Engineer: The target is a helix-turn-helix domain-containing protein from Mitsuokella: MEINVVAVRLAMANKGMTLTQLAKKAHISQQTACRYVTHGGNGSAPTFYKIGKALGVEPSSLVLVRQ

The starting nanobody, numbered sequentially along its chain, is: QVQLQESGGGLVMTGGSLRLSCAVSGRTFNIDIFAWFRQAPGKEREFVSGMLVSDGSAYSADSVKDRFTISRDKTKNTVYLQMNSLKPEDTAVYYCAAILEDYDDDGDLLFGEFYWGQGTQVTVSS

Analyst: All structures and binding effects here are inferred by computation, not measured.

Engineer: The first candidate has Y59R in the binder's CDR2, with D108N and F114G in CDR3. How does it fare?

Analyst: It underperforms in silico. Neither it nor the starting design has a reliably modelled binding position, so contacts offer no explanation. The start remains the running best.

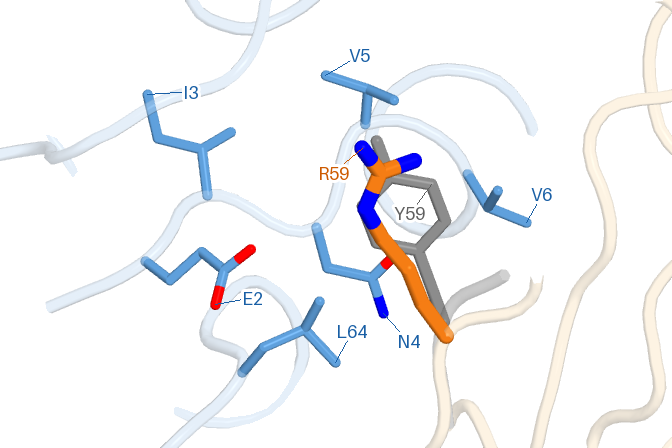
Y59R is shown near target Asn4, Val6 and Leu64, with the old side chain gray, the new one orange and target residues blue. Dashes in these pictures mark polar contacts in a single prediction; a bond that most other predictions lack is treated as absent in the text.

Engineer: What about G50M in CDR2 with D108T?

Analyst: Predicted binding is reduced. The pair adds bulk at one position and removes a negative charge at the other, but the binder's placement stays too uncertain to blame either.

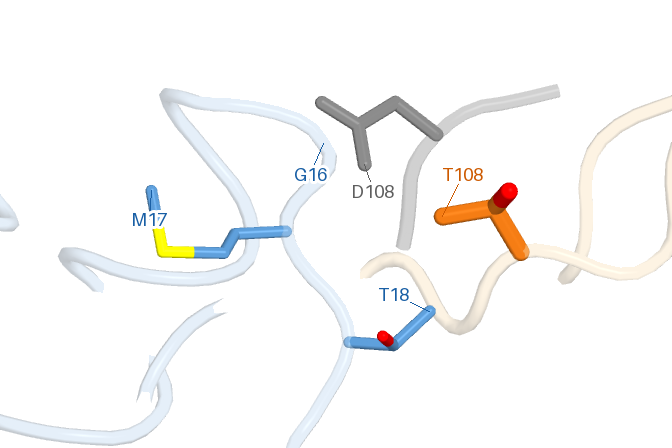
D108T is shown with target Gly16, Met17 and Thr18, the old binder overlaid on the new pose.

Engineer: And E113F alone, in CDR3?

Analyst: It is predicted to be harmful here. An acid becomes an aromatic ring, with no dependable interface in which to interpret the change.

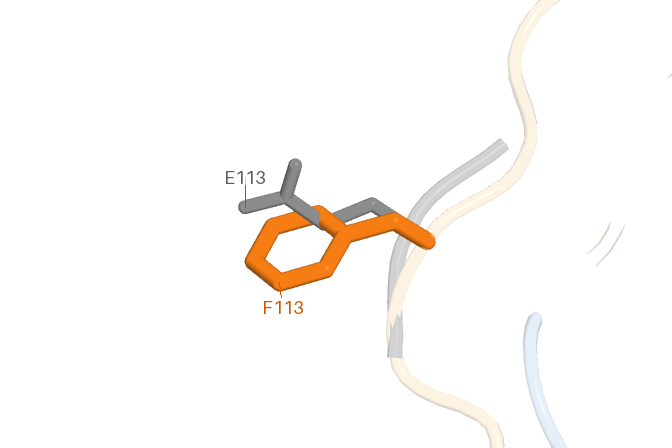
E113F is shown with no target residue close enough to draw.

Engineer: What does F111M do in the same loop?

Analyst: It also underperforms in silico. Methionine is hydrophobic and more flexible than phenylalanine, but the docking remains unresolved and the cause unclear.

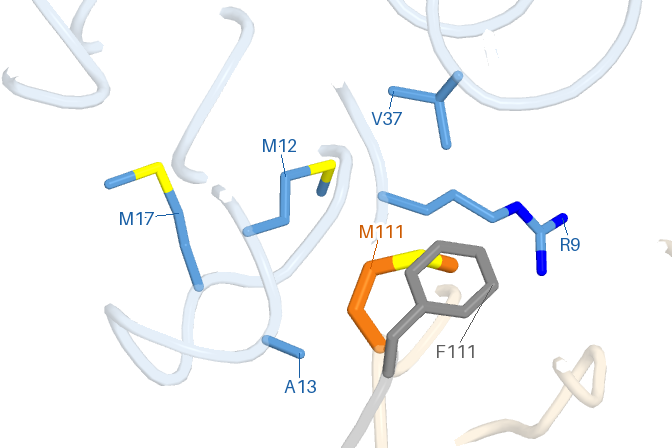
F111M is shown with target Arg9, Met12, Ala13 and Val37.

Engineer: Next come I99V, E101R and G112K, all in CDR3.

Analyst: Predicted binding is improved, and this becomes the running best. The binder now takes up a credible position, with Val99 grazing target Leu10 and Ala13, and Lys112 grazing Ala13. Arg101 has no consistent partner. Such light contacts explain little. The added positive charge or the loss of a flexible glycine may reshape the loop, but no mutation can be credited alone.

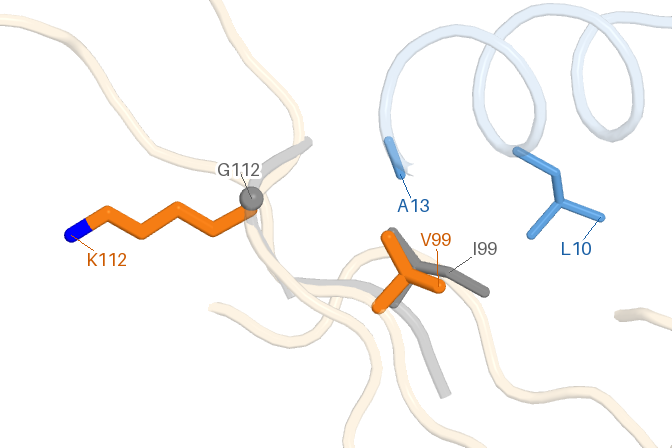
I99V and G112K are shown with target Leu10 and Ala13.

Engineer: What does E113F do on this background?

Analyst: Here it is predicted to be helpful, and it is carried forward. Glu113 has no lasting contact, whereas Phe113 lies against target Leu10, Ala13 and Asn14, while the binder's Phe114 gives up its contact with Leu10. A ring plausibly suits this largely nonpolar helix face better than an acid does. Given its earlier result, the benefit seems to depend on the surrounding CDR3 sequence.

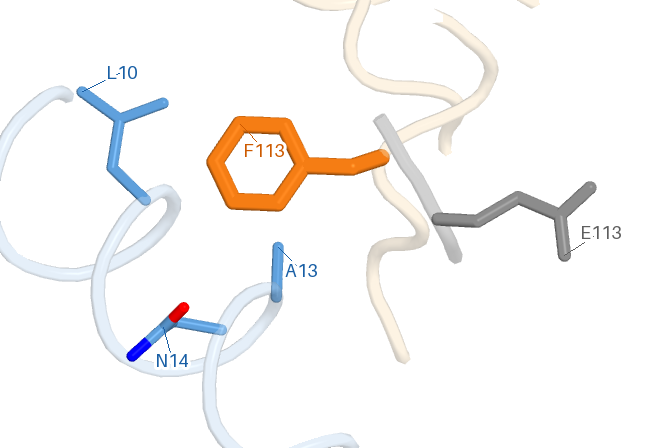
E113F is shown with target Leu10, Ala13 and Asn14.

Engineer: How about V53L and A58T in CDR2, plus D102L in CDR3?

Analyst: The candidate outperforms in silico and takes over as the running best. None of these positions consistently touches the target before or after, so contacts do not account for the gain.

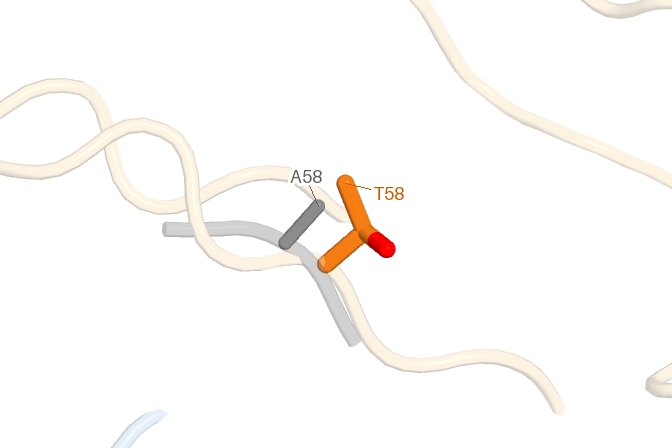
A58T is shown with no target residue near enough to draw.

Engineer: Then L52F and Y59F in CDR2, together with F113T?

Analyst: The combination is predicted to be severely damaging. In the running best, Leu52 rests on target Val6, Tyr59 on Asn4, Val6 and Leu64, and Phe113 on Leu10, Ala13 and Asn14. The candidate can no longer be placed reliably. Crowding at 52, the missing hydroxyl at 59 or the lost ring at 113 could each contribute.

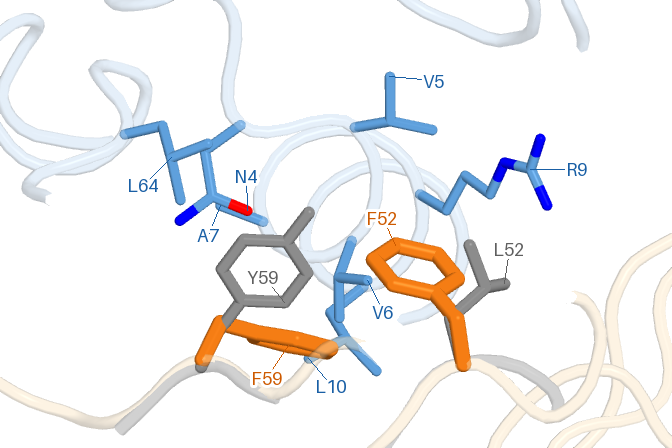
Y59F and L52F are shown near target Asn4, Val6 and Leu64, with the variant overlaid on the earlier pose.

Engineer: What happens with just L110I, in CDR3?

Analyst: Predicted binding is reduced. Both side chains sit against Thr18 in a target loop, so no lost partner explains it. Isoleucine branches closer to the backbone, which may suit the local loop shape less well.

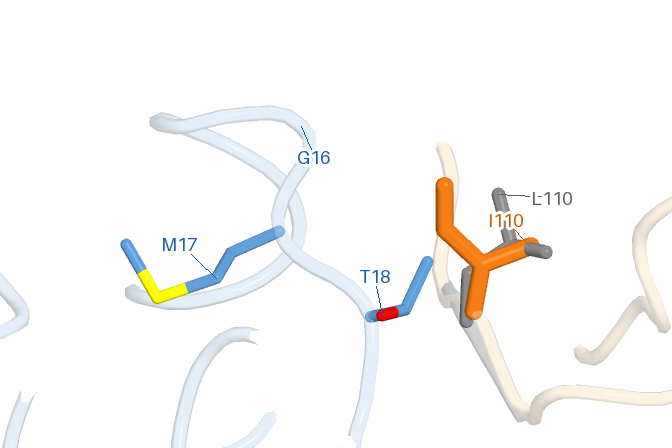
L110I is shown with target Gly16, Met17 and Thr18.

Engineer: And D108E?

Analyst: It is predicted to be very harmful. The binder's Asp108 nestles against target Thr18 and Thr20, hydrogen bonding to both and to the Thr20 backbone. Glu108 still touches Thr18 and bonds to Thr20, but loses the Thr18 bond, the backbone bond and the close fit against Thr20. The charge is the same, so the extra methylene probably pushes the carboxylate out of position where this target loop enters a helix.

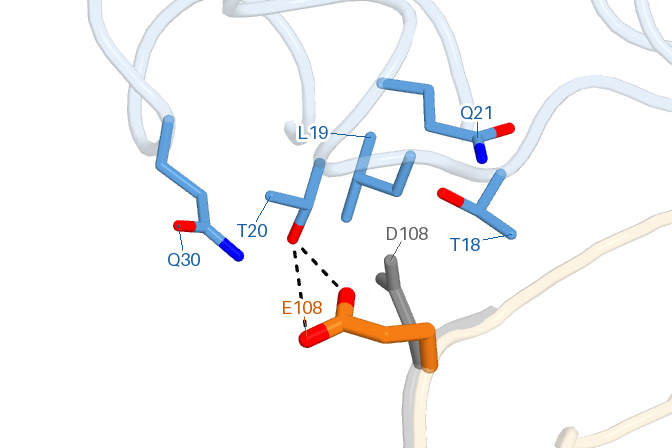
D108E is shown with target Thr18, Leu19 and Thr20.

Engineer: The next candidate combines L52D with D104Q and F111W in CDR3.

Analyst: It underperforms badly in silico. Asp52 trades leucine's contact with target Val6 for a salt bridge to Arg9, and the binder's Asp32 stops packing against that arginine. Position 104 still only brushes Thr18, and Trp111 keeps phenylalanine's partners, Arg9, Met12 and Val37. Binder Lys65 also gains contact with target Val65. Losing nonpolar cover on Val6 may outweigh the new salt bridge, though the larger ring could also be responsible.

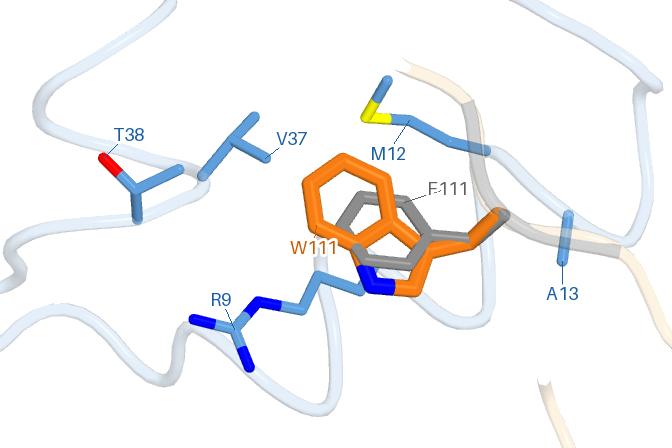
F111W is shown with target Arg9, Met12 and Val37.

Engineer: What of I33L in CDR1, with Y59N and L110M?

Analyst: Predicted binding is sharply reduced. Ile33 spans target Val6, Arg9 and Leu10, while Leu33 reaches only Leu10. Asn59 keeps Asn4 and Val6 and adds a hydrogen bond to Asn4, but loses Leu64. Met110 still meets Thr18, and binder Leu52 picks up Arg9. Poorer packing along the target helix is a plausible cause, although the mutations cannot be separated.

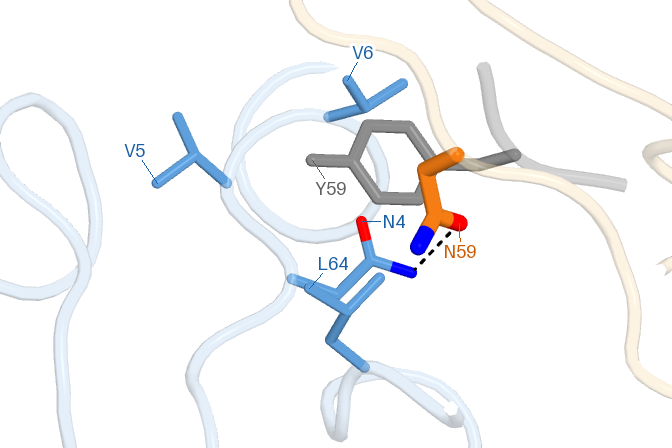
Y59N is shown with target Asn4, Val6 and Leu64.

Engineer: Suppose Y59Q, D108H and F111W come together?

Analyst: They are predicted to be highly damaging, and no trustworthy binding position survives. The mutations affect Tyr59's contacts around target Val6, Asp108's bonds to the threonines and Phe111's seat on Arg9, Met12 and Val37. Histidine is unlikely to reproduce aspartate's bonding geometry, but its share of the loss is unknown.

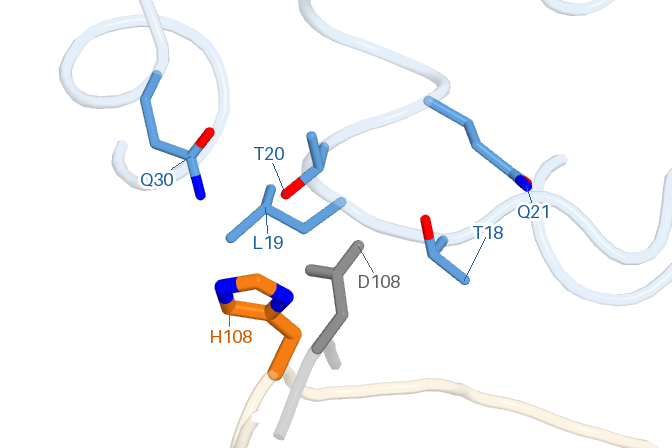
D108H is shown with target Thr18 and Thr20, the variant superimposed on the earlier pose.

Engineer: And D32F in CDR1, with D108N and F113L?

Analyst: This set underperforms by a wide margin in silico, again without a dependable pose. It removes the acid that forms a salt bridge with target Arg9, neutralizes the one bonded to Thr18 and Thr20, and replaces the ring over Leu10, Ala13 and Asn14. Any of these could matter, so it does not isolate a need for charge at 108.

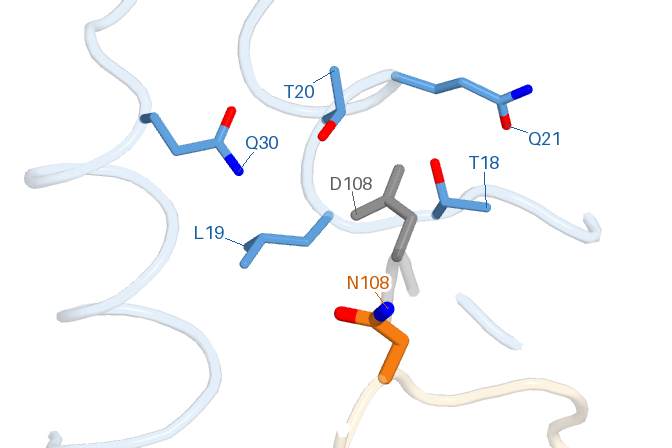
D108N is shown with target Thr18 and Thr20, the variant superimposed on the earlier pose.

Engineer: How do L52V, Y59T and D104E fare?

Analyst: Predicted binding is greatly reduced. Val52 only skims target Val6 and Arg9, where leucine sits firmly on Val6. Thr59 keeps Val6 but loses Asn4 and Leu64, while position 104 stays at the fringe of Thr18. The shorter CDR2 side chains probably leave this patch poorly covered.

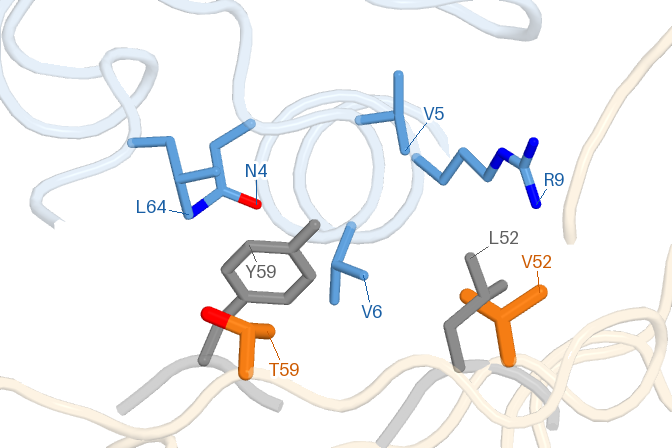
Y59T and L52V are shown with target Asn4, Val6, Arg9 and Leu64.

Engineer: What about F113Y by itself?

Analyst: It is predicted to be harmful. Tyr113 retains target Leu10, Ala13 and Asn14 and adds a hydrogen bond to Asn14, so the contacts alone do not explain the decline. The bond may fail to repay the cost of taking the hydroxyl out of water.

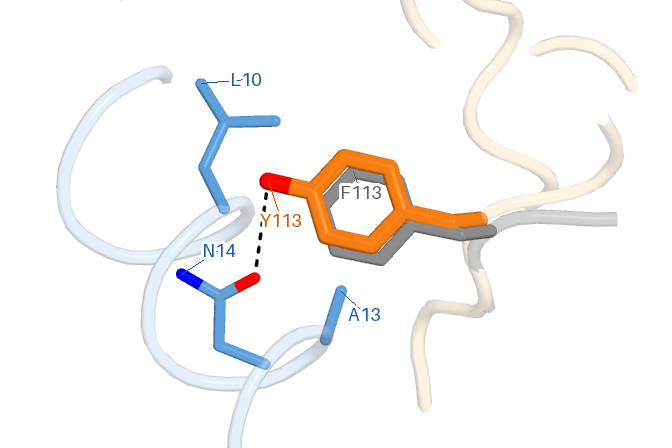
F113Y is shown with target Leu10, Ala13 and Asn14.

Engineer: Next, I31V in CDR1 with F114G?

Analyst: The pair is predicted to be advantageous and becomes the running best. Neither position holds a stable target contact before or after. An indirect effect on loop shape is possible, but the contacts do not show one.

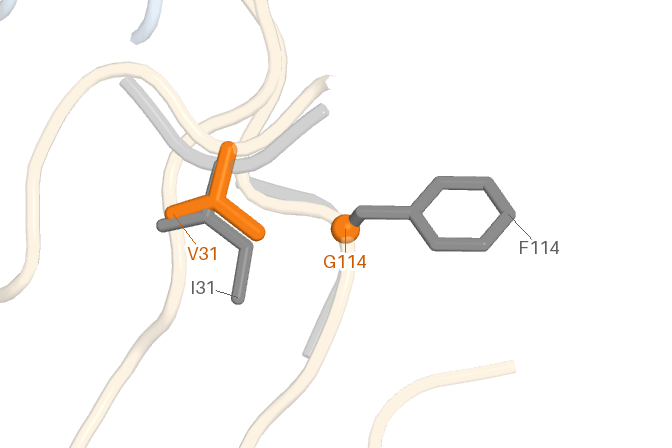
I31V and F114G are shown with no target residue close enough to draw.

Engineer: And I33T with K112Y?

Analyst: That candidate underperforms heavily in silico. Ile33's packing against target Val6, Arg9 and Leu10 dwindles to faint contact between Thr33 and Val6 and Leu10. Tyr112, like lysine, only brushes Ala13, which binder Phe111 now also contacts. A smaller, polar residue at 33 probably suits the hydrophobic patch poorly, though K112Y may contribute.

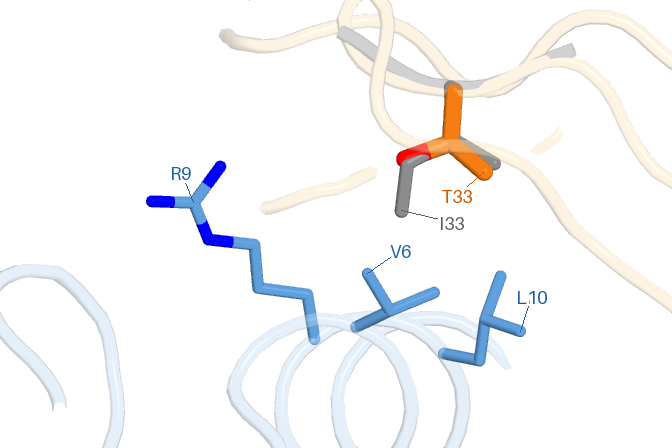
I33T is shown with target Val6, Arg9 and Leu10.

Engineer: Which design comes out best overall?

Analyst: The one carrying I31V, V53L, A58T, I99V, E101R, D102L, G112K, E113F and F114G. Its predicted binding is much improved over the start, and its interface is modelled with confidence. Its sequence is: QVQLQESGGGLVMTGGSLRLSCAVSGRTFNVDIFAWFRQAPGKEREFVSGMLLSDGSTYSADSVKDRFTISRDKTKNTVYLQMNSLKPEDTAVYYCAAVLRLYDDDGDLLFKFGYWGQGTQVTVSS

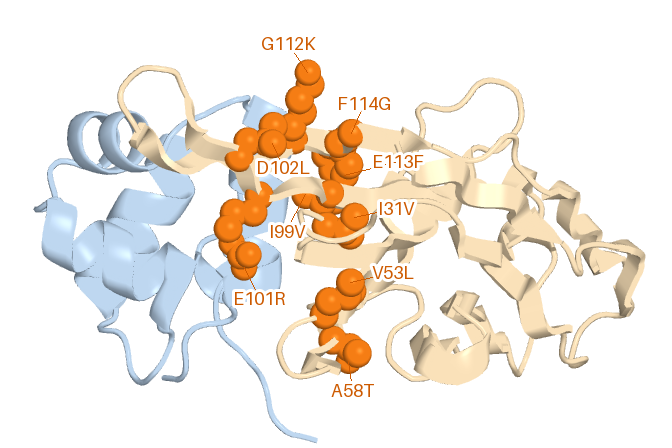
The final complex shows the target in pale blue, the binder in pale orange and side chains that differ from the start as orange spheres.

Engineer: What does this target want from a binder?

Analyst: The predictions favor hydrophobic coverage of the target helix running from Val6 to Asn14. The binder's Ile33 spans Val6, Arg9 and Leu10, Leu52 meets Val6, and framework Phe47 meets Leu10. Tyr59 covers Asn4, Val6 and Ala7 in the final model. Phe111 rests on Arg9, Met12 and Val37, and Phe113 on Leu10, Ala13 and Asn14.

They also favor short, well-placed acids: binder Asp32 pairs with target Arg9, and Asp108 hydrogen bonds to Thr18 and Thr20. Beside Asp108, binder Leu109 forms a backbone-to-backbone hydrogen bond with target Leu19, and Leu110 lies against Thr18. Binder Arg101 sits near the like-charged target Arg9, so it should not be taken as a favorable contact.

The clearest things to avoid, each isolated by a single mutation, are a longer acid at 108, isoleucine at 110 and tyrosine at 113. Smaller or more polar residues at 33, 52 and 59 also look unfavorable, though that evidence comes from combined mutations. Overall, the predictions favor keeping the close nonpolar fit and the Asp108 geometry over adding new hydrogen bonds or salt bridges at their expense.